Biochemist: The target is a HIT family protein from Sulfobacillus, with this sequence: MGSVFSQIVNGELPSFRIQENERFLAFLDIRPVRPGHTLIVPKEEVDHFFDLDEELLQEILIFAKPVSQALKKVTGCERVAAVVAGFDVPHAHLHLIPAFSMSDLDLRQGNSTNPDALRDMAGKIRQAL

The starting minibinder is: MISEKMKEYGKEVKKLYDKYVKKGDEDKQLEITFKFMKEKGLFENMPPSEAMIAFLYIMAEAL

Co-folded model of the target and the binder:
Amino acid sequence: MGSVFSQIVNGELPSFRIQENERFLAFLDIRPVRPGHTLIVPKEEVDHFFDLDEELLQEILIFAKPVSQALKKVTGCERVAAVVAGFDVPHAHLHLIPAFSMSDLDLRQGNSTNPDALRDMAGKIRQAL
Amino acid sequence: MISEKMKEYGKEVKKLYDKYVKKGDEDKQLEITFKFMKEKGLFENMPPSEAMIAFLYIMAEAL
């Protein structure tokens, strides 16, 4: 049994999906720091982000690039912040946060949302890809 | 990793899935789990990263 992120990757759990290729999946965080807060996960299950092999490390930011561009277009943010932490799920993941200030980099500042808002946001991001 | 309480919440959510969710209706699975956690105060009573983990584990147990 893999991590909960592997279960999302394998289609065993639902998510608010944005973009996918052979090696990566992007989906919305359900407690976003800002609307559009996105998680990018490699499909290969590796606990620590920097233990990813070199090919995955090279490719994850290339995969993230069009997602970040769509986030900026949809949200009007000042910057799309990229954050690696990994204390919560033992599956490497990259946060993309539509940031308006430094306080938007604090992962502890997640906000209330609802499924309709998440579905709408994911749809807008997908359309802007 | 998963607390006994999260497993019990998953069993409760499974009953709601059995009653209200058509097979393969992922949108309804997400909605029911979200509402359940809101009603239990889980979003207010734990850090956002823990709430995300609980959300996913509750769904995993319910499915």

Structural biologist: The structures and effects on binding all come from prediction, so they are plausible guesses rather than measurements.

Biochemist: What does M59→V do in the binder's third helix?

Structural biologist: It is expected to hurt. Methionine rests on the target's P14; valine keeps that contact and adds L13, but the binder's F34 and F43 each lose a contact. A short, branched side chain may fit less comfortably here.

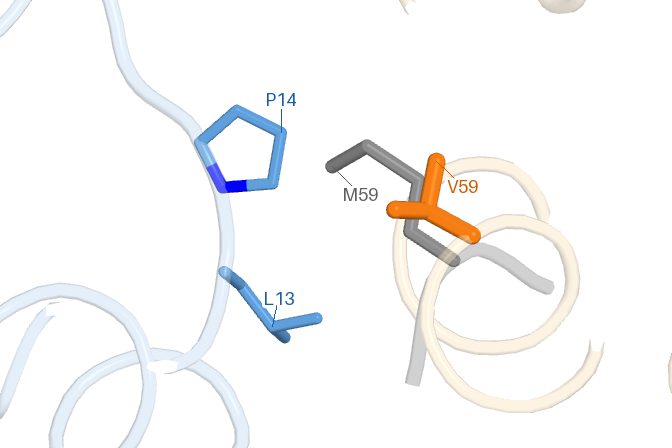
M59→V beside the target's L13 and P14, with the old side chain gray, the new one orange and target residues blue. In every panel, a dashed line is a polar contact in that particular model; the discussion ignores those that don't recur across predictions.

Biochemist: And L30→P, in the second helix?

Structural biologist: That is expected to hurt badly. Leucine lies against the target's P14 and F16, and with proline no reliable binding arrangement emerges. Proline probably both disturbs the helix and leaves that nonpolar patch uncovered.

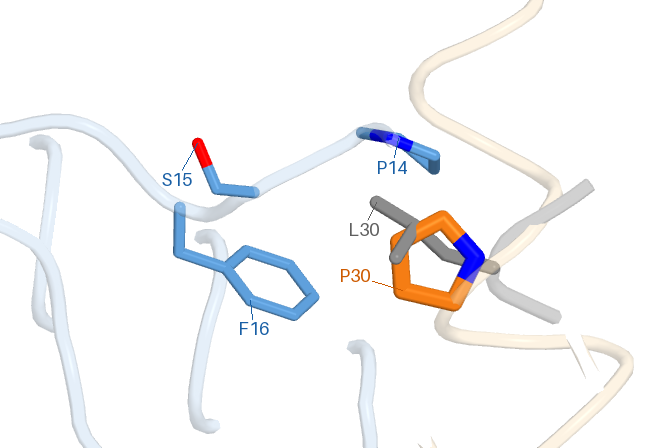
L30→P with the target's P14, S15 and F16.

Biochemist: What about A51→I, in the third helix?

Structural biologist: This is expected to help, and it enters the template, the design we build on. Alanine only grazes the target's I30 and R31, whereas isoleucine settles against R31. Covering the arginine's nonpolar stem may outweigh the few contacts lost elsewhere.

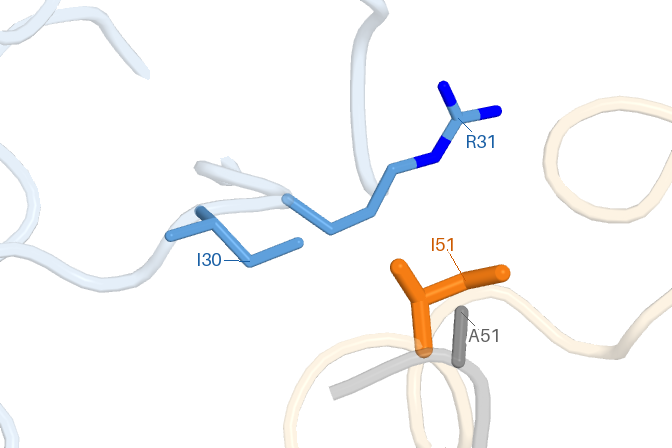
A51→I with the target's I30 and R31.

Biochemist: How does E31→D fare in the second helix?

Structural biologist: It is expected to help, so the template gains D31. Glutamate pairs with the target's R119 and touches P115, but also approaches the negative D116. The shorter aspartate keeps just the salt bridge, plausibly easing repulsion.

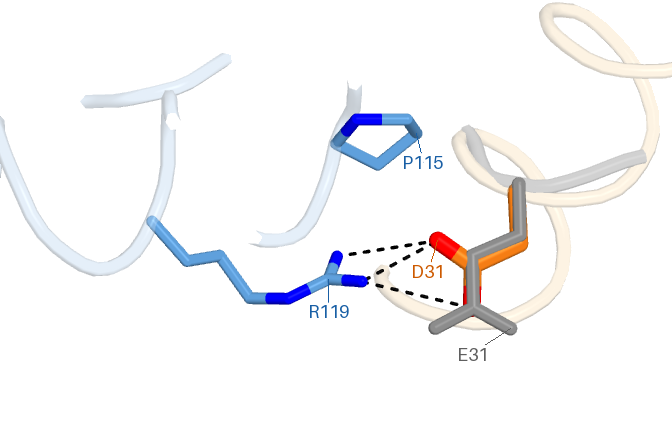
E31→D with the target's P115 and R119.

Biochemist: What happens with L30→G?

Structural biologist: Binding is expected to suffer greatly, again with no dependable placement. Glycine offers the target's P14 and F16 no side chain and, like proline, favors helices poorly, so lost packing and lost structure could both matter.

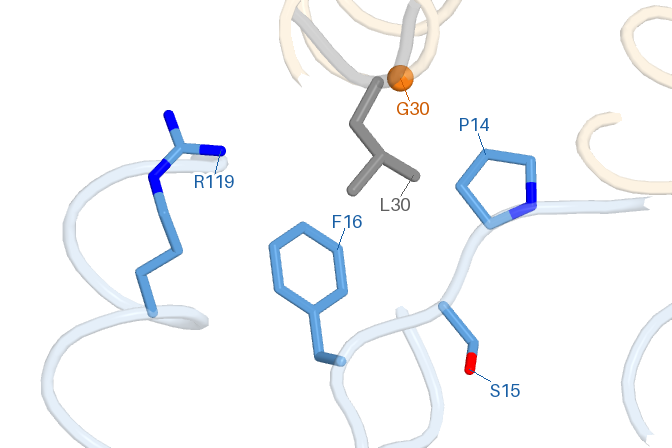
L30→G laid onto the earlier design's pose, with the target's P14, S15, F16 and R119.

Biochemist: And P48→S + M52→R, both in the third helix?

Structural biologist: The pair is expected to help and joins the template. Proline leans on the target's R108 and G110; serine instead hydrogen-bonds to R31 and the G110 backbone. Methionine lies on the target's F27, D29 and I30; arginine forms a salt bridge with D29 and hydrogen-bonds to the backbones of R31 and L107. These polar groups seem suited to the target's loops, though this step cannot divide the credit.

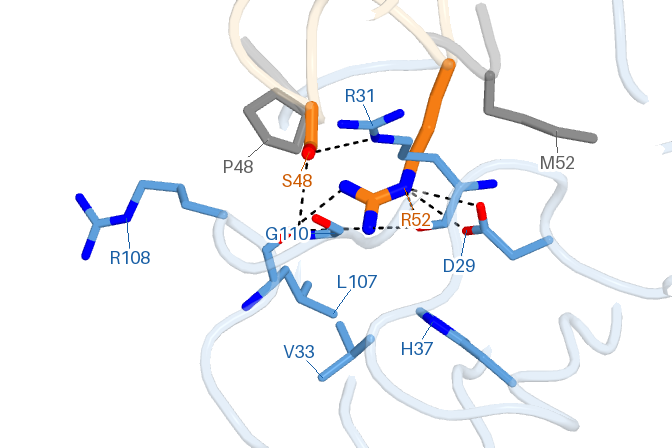
P48→S + M52→R with target residues including D29, R31, L107 and G110.

Biochemist: What comes of I53→V + M59→V?

Structural biologist: Together they are expected to hurt. Position 53 still meets the target's D88, and 59 still meets P14, so the contacts explain little. V59 is the suspect, given its earlier result.

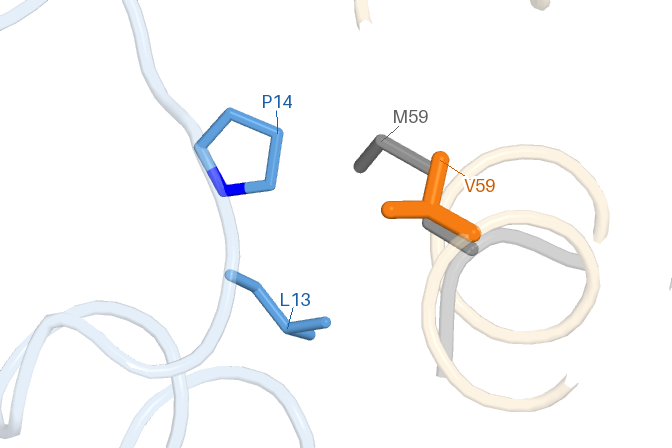
M59→V with the target's L13 and P14.

Biochemist: And I53→V alone?

Structural biologist: It is expected to make little difference, and the template keeps isoleucine. Both side chains touch the target's D88, so the extra carbon seems dispensable. That points to V59 in the previous step.

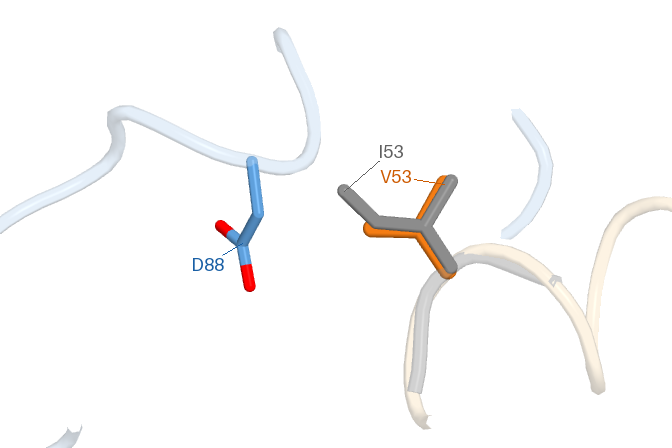
I53→V with the target's D88.

Biochemist: What about F34→H + Y57→D?

Structural biologist: This is expected to hurt severely, leaving no trustworthy model of the complex. In the second helix, F34 nestles among the target's F16, I30, T113, N114, P115 and L118; in the third, Y57 covers V4. Both substitutions bring polarity to largely nonpolar surfaces, and either could be responsible.

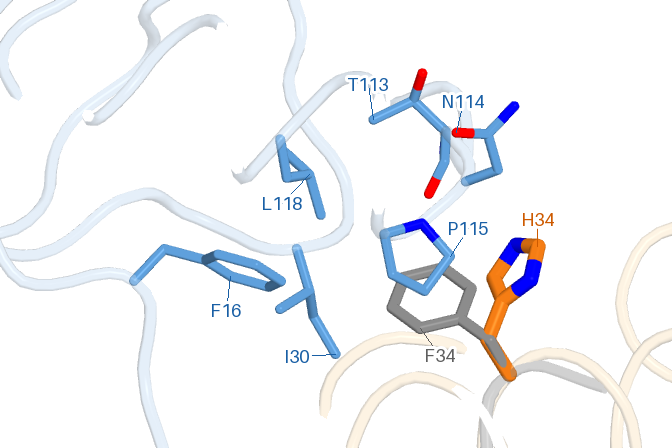
F34→H with the target's F16, I30, T113, N114, P115 and L118.

Biochemist: How does F34→I compare with the template?

Structural biologist: It is expected to hurt a great deal. Of the ring's partners, isoleucine retains only the target's F16 and P115, and the binder's R52 loses its bond to the L107 backbone. Being nonpolar is apparently insufficient without the ring's reach.

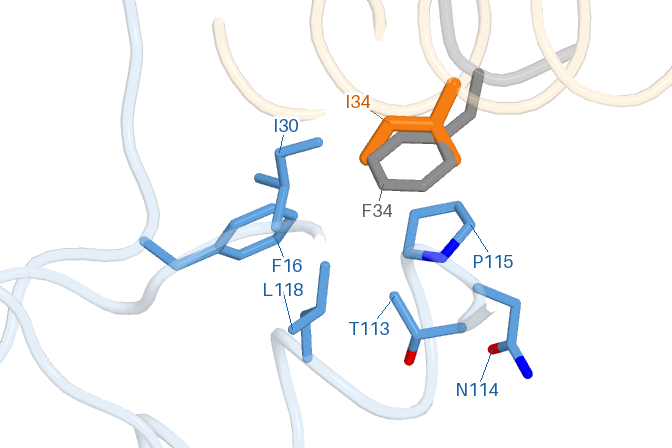
F34→I with the target's F16, I30, T113, N114, P115 and L118.

Biochemist: What does M59→V do on the current template?

Structural biologist: Once more it is expected to hurt. Both residues touch the target's P14, and the binder's F43 even regains a backbone hydrogen bond to R31. The contacts give no explanation, though valine's weaker preference for helices might.

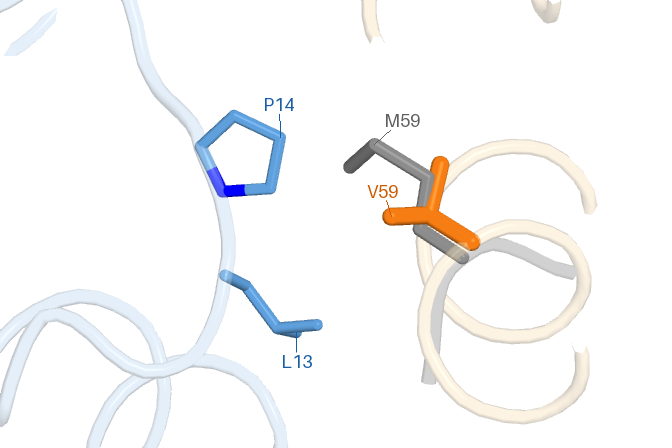
M59→V with the target's L13 and P14.

Biochemist: And L63→F, at the binder's C-terminus?

Structural biologist: That substitution is expected to hurt. Leucine touches the target's L13; phenylalanine adds E12, but the binder's A60 comes away from L13. The bulkier ring may displace its neighbor.

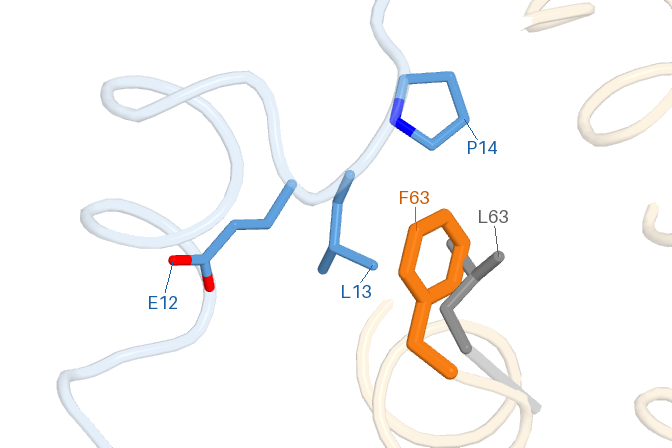
L63→F with the target's E12, L13 and P14.

Biochemist: What is the outlook for R52→E + Y57→F?

Structural biologist: They are expected to hurt. Glutamate touches the target's I30, but gives up arginine's backbone bonds and turns the salt bridge with D29 into a meeting of like charges. Phenylalanine only skims the target's V4, which tyrosine covers. Repulsion is a likely cause, although neither substitution is isolated.

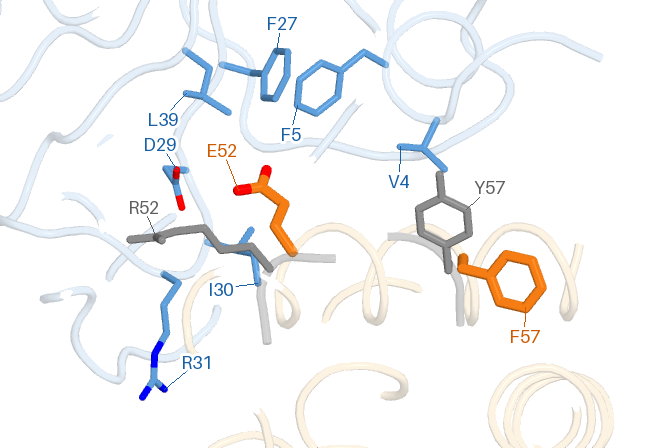
R52→E + Y57→F with target residues including V4, D29, I30 and R31.

Biochemist: And D27→E + D31→E, in the second helix?

Structural biologist: That combination is expected to hurt greatly. Both aspartates form salt bridges with the target's R119. E27 keeps its bridge, but E31 loses it and merely brushes P115, while the binder's F34 slips off F16. This fits the earlier preference for D31, though E27 may contribute.

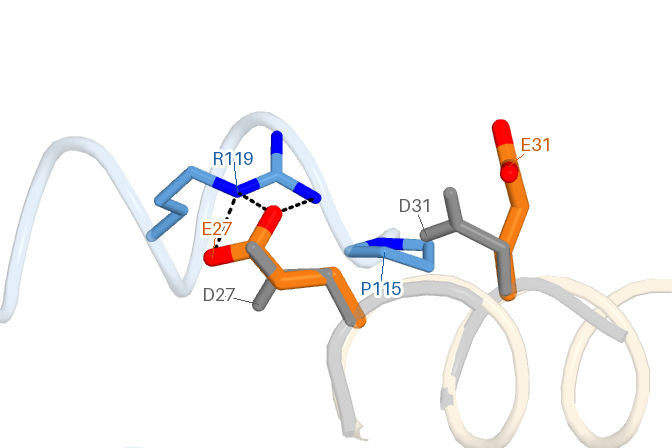
D27→E + D31→E with the target's P115 and R119.

Biochemist: What about K22→P + R52→M?

Structural biologist: The expected effect is about neutral, and the template stays. Position 22, in a binder loop, has no lasting target contact either way. Methionine trades arginine's salt bridge and hydrogen bonds for packing on the target's F27, D29 and I30. That packing may compensate, so arginine appears replaceable.

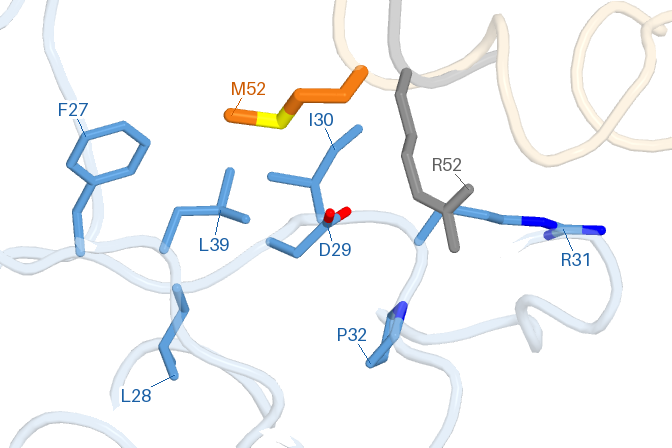
R52→M with target residues including F27, D29, I30 and R31.

Biochemist: How does F34→W turn out?

Structural biologist: It is expected to hurt considerably. Tryptophan keeps phenylalanine's partners except the target's F16. That change hardly accounts for so large a penalty, but the bigger ring may fit the pocket awkwardly.

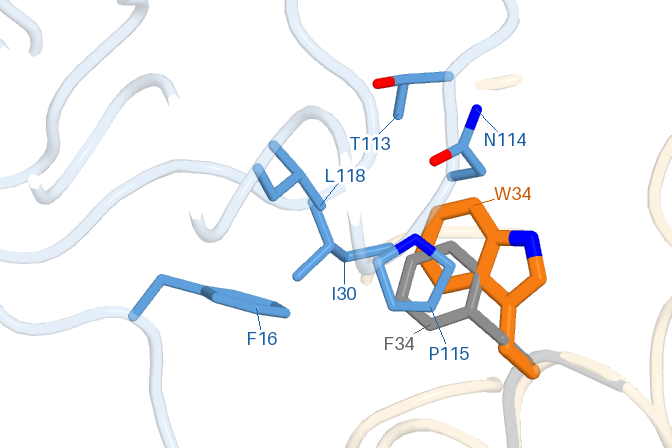
F34→W with the target's F16, I30, T113, N114, P115 and L118.

Biochemist: And Q29→L, in the second helix?

Structural biologist: This too is expected to hurt badly. Glutamine scarcely reaches the target's P14; leucine rests on it, but the binder's E26 loses a salt bridge with the target's R17. The new contact may come at that pairing's expense, though the size of the effect is hard to explain.

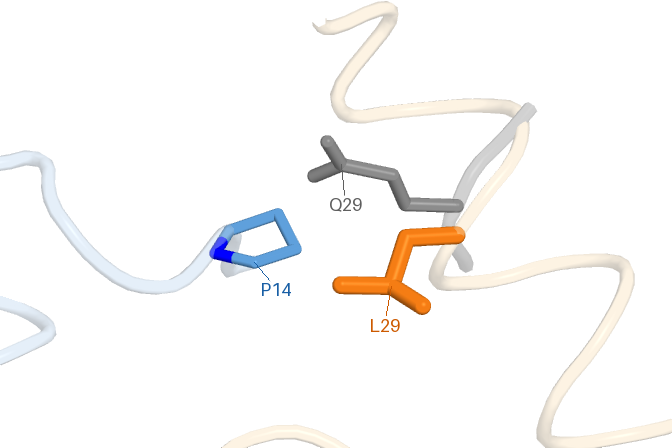
Q29→L with the target's P14.

Biochemist: What does F34→H do alone?

Structural biologist: It is expected to hurt sharply, even with Y57 intact. Histidine keeps the target's N114 and P115 but loses the rest, including nonpolar F16, I30 and L118. The smaller, polar ring seems a poor match, and could by itself explain the result with Y57→D.

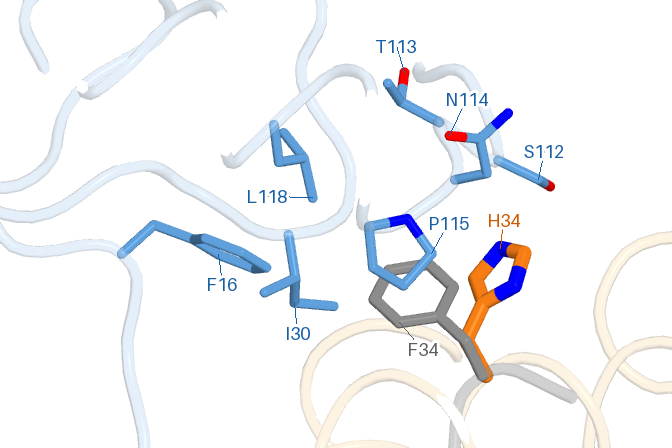
F34→H with target residues including F16, I30, N114, P115 and L118.

Biochemist: And V13→I + I53→V?

Structural biologist: Binding is expected to stay much the same, so neither is kept. Position 13, in the binder's first helix, makes no consistent target contact with either residue, and 53 still touches the target's D88. Small contact gains and losses elsewhere may cancel.

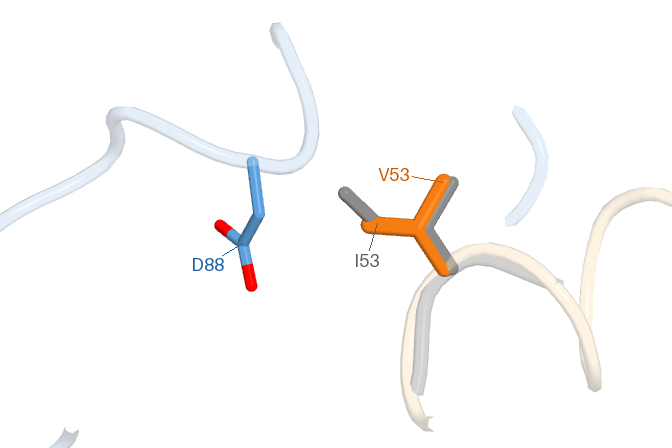
I53→V with the target's D88.

Biochemist: Which design comes out best overall?

Structural biologist: The template carrying E31→D + P48→S + A51→I + M52→R. It is predicted to bind far better than the start, with a confidently modelled interface. Its sequence is: MISEKMKEYGKEVKKLYDKYVKKGDEDKQLDITFKFMKEKGLFENMPSSEIRIAFLYIMAEAL

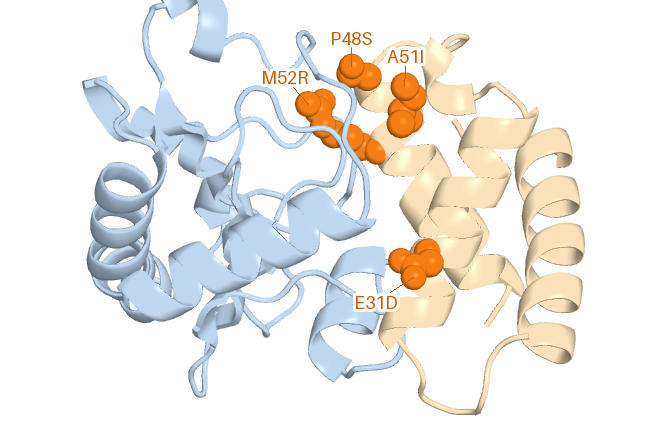
The final complex, with the target pale blue, the binder pale orange and side chains that differ from the start as orange spheres.

Biochemist: So what does this target want from a binder?

Structural biologist: The predictions favor two helices with closely fitted nonpolar side chains and well-placed charges. In the second helix, L30 covers the target's P14 and F16, and F34 fills the pocket between F16, I30, P115 and L118. Acidic residues engage the target's arginines: E26 meets R17, while D27 and D31 meet R119, with the shorter acid preferred at 31.

In the third helix, the predictions favor I51 against the target's R31, and S48 with R52 bonding to the loops around D29 and G110. Methionine also seems acceptable at 52, as does valine at 53. The binder's F55 covers the target's I30, L56 and Y57 cover V4, M59 covers P14, and A60 and L63 cover L13, though several of these are never varied alone.

They disfavor proline or glycine at binder position 30; histidine, isoleucine or tryptophan at 34; leucine at 29; valine at 59; phenylalanine at 63; and probably an acid at 52, facing the target's D29. An added contact is no guarantee of better predicted binding, especially when a neighbor loses its own.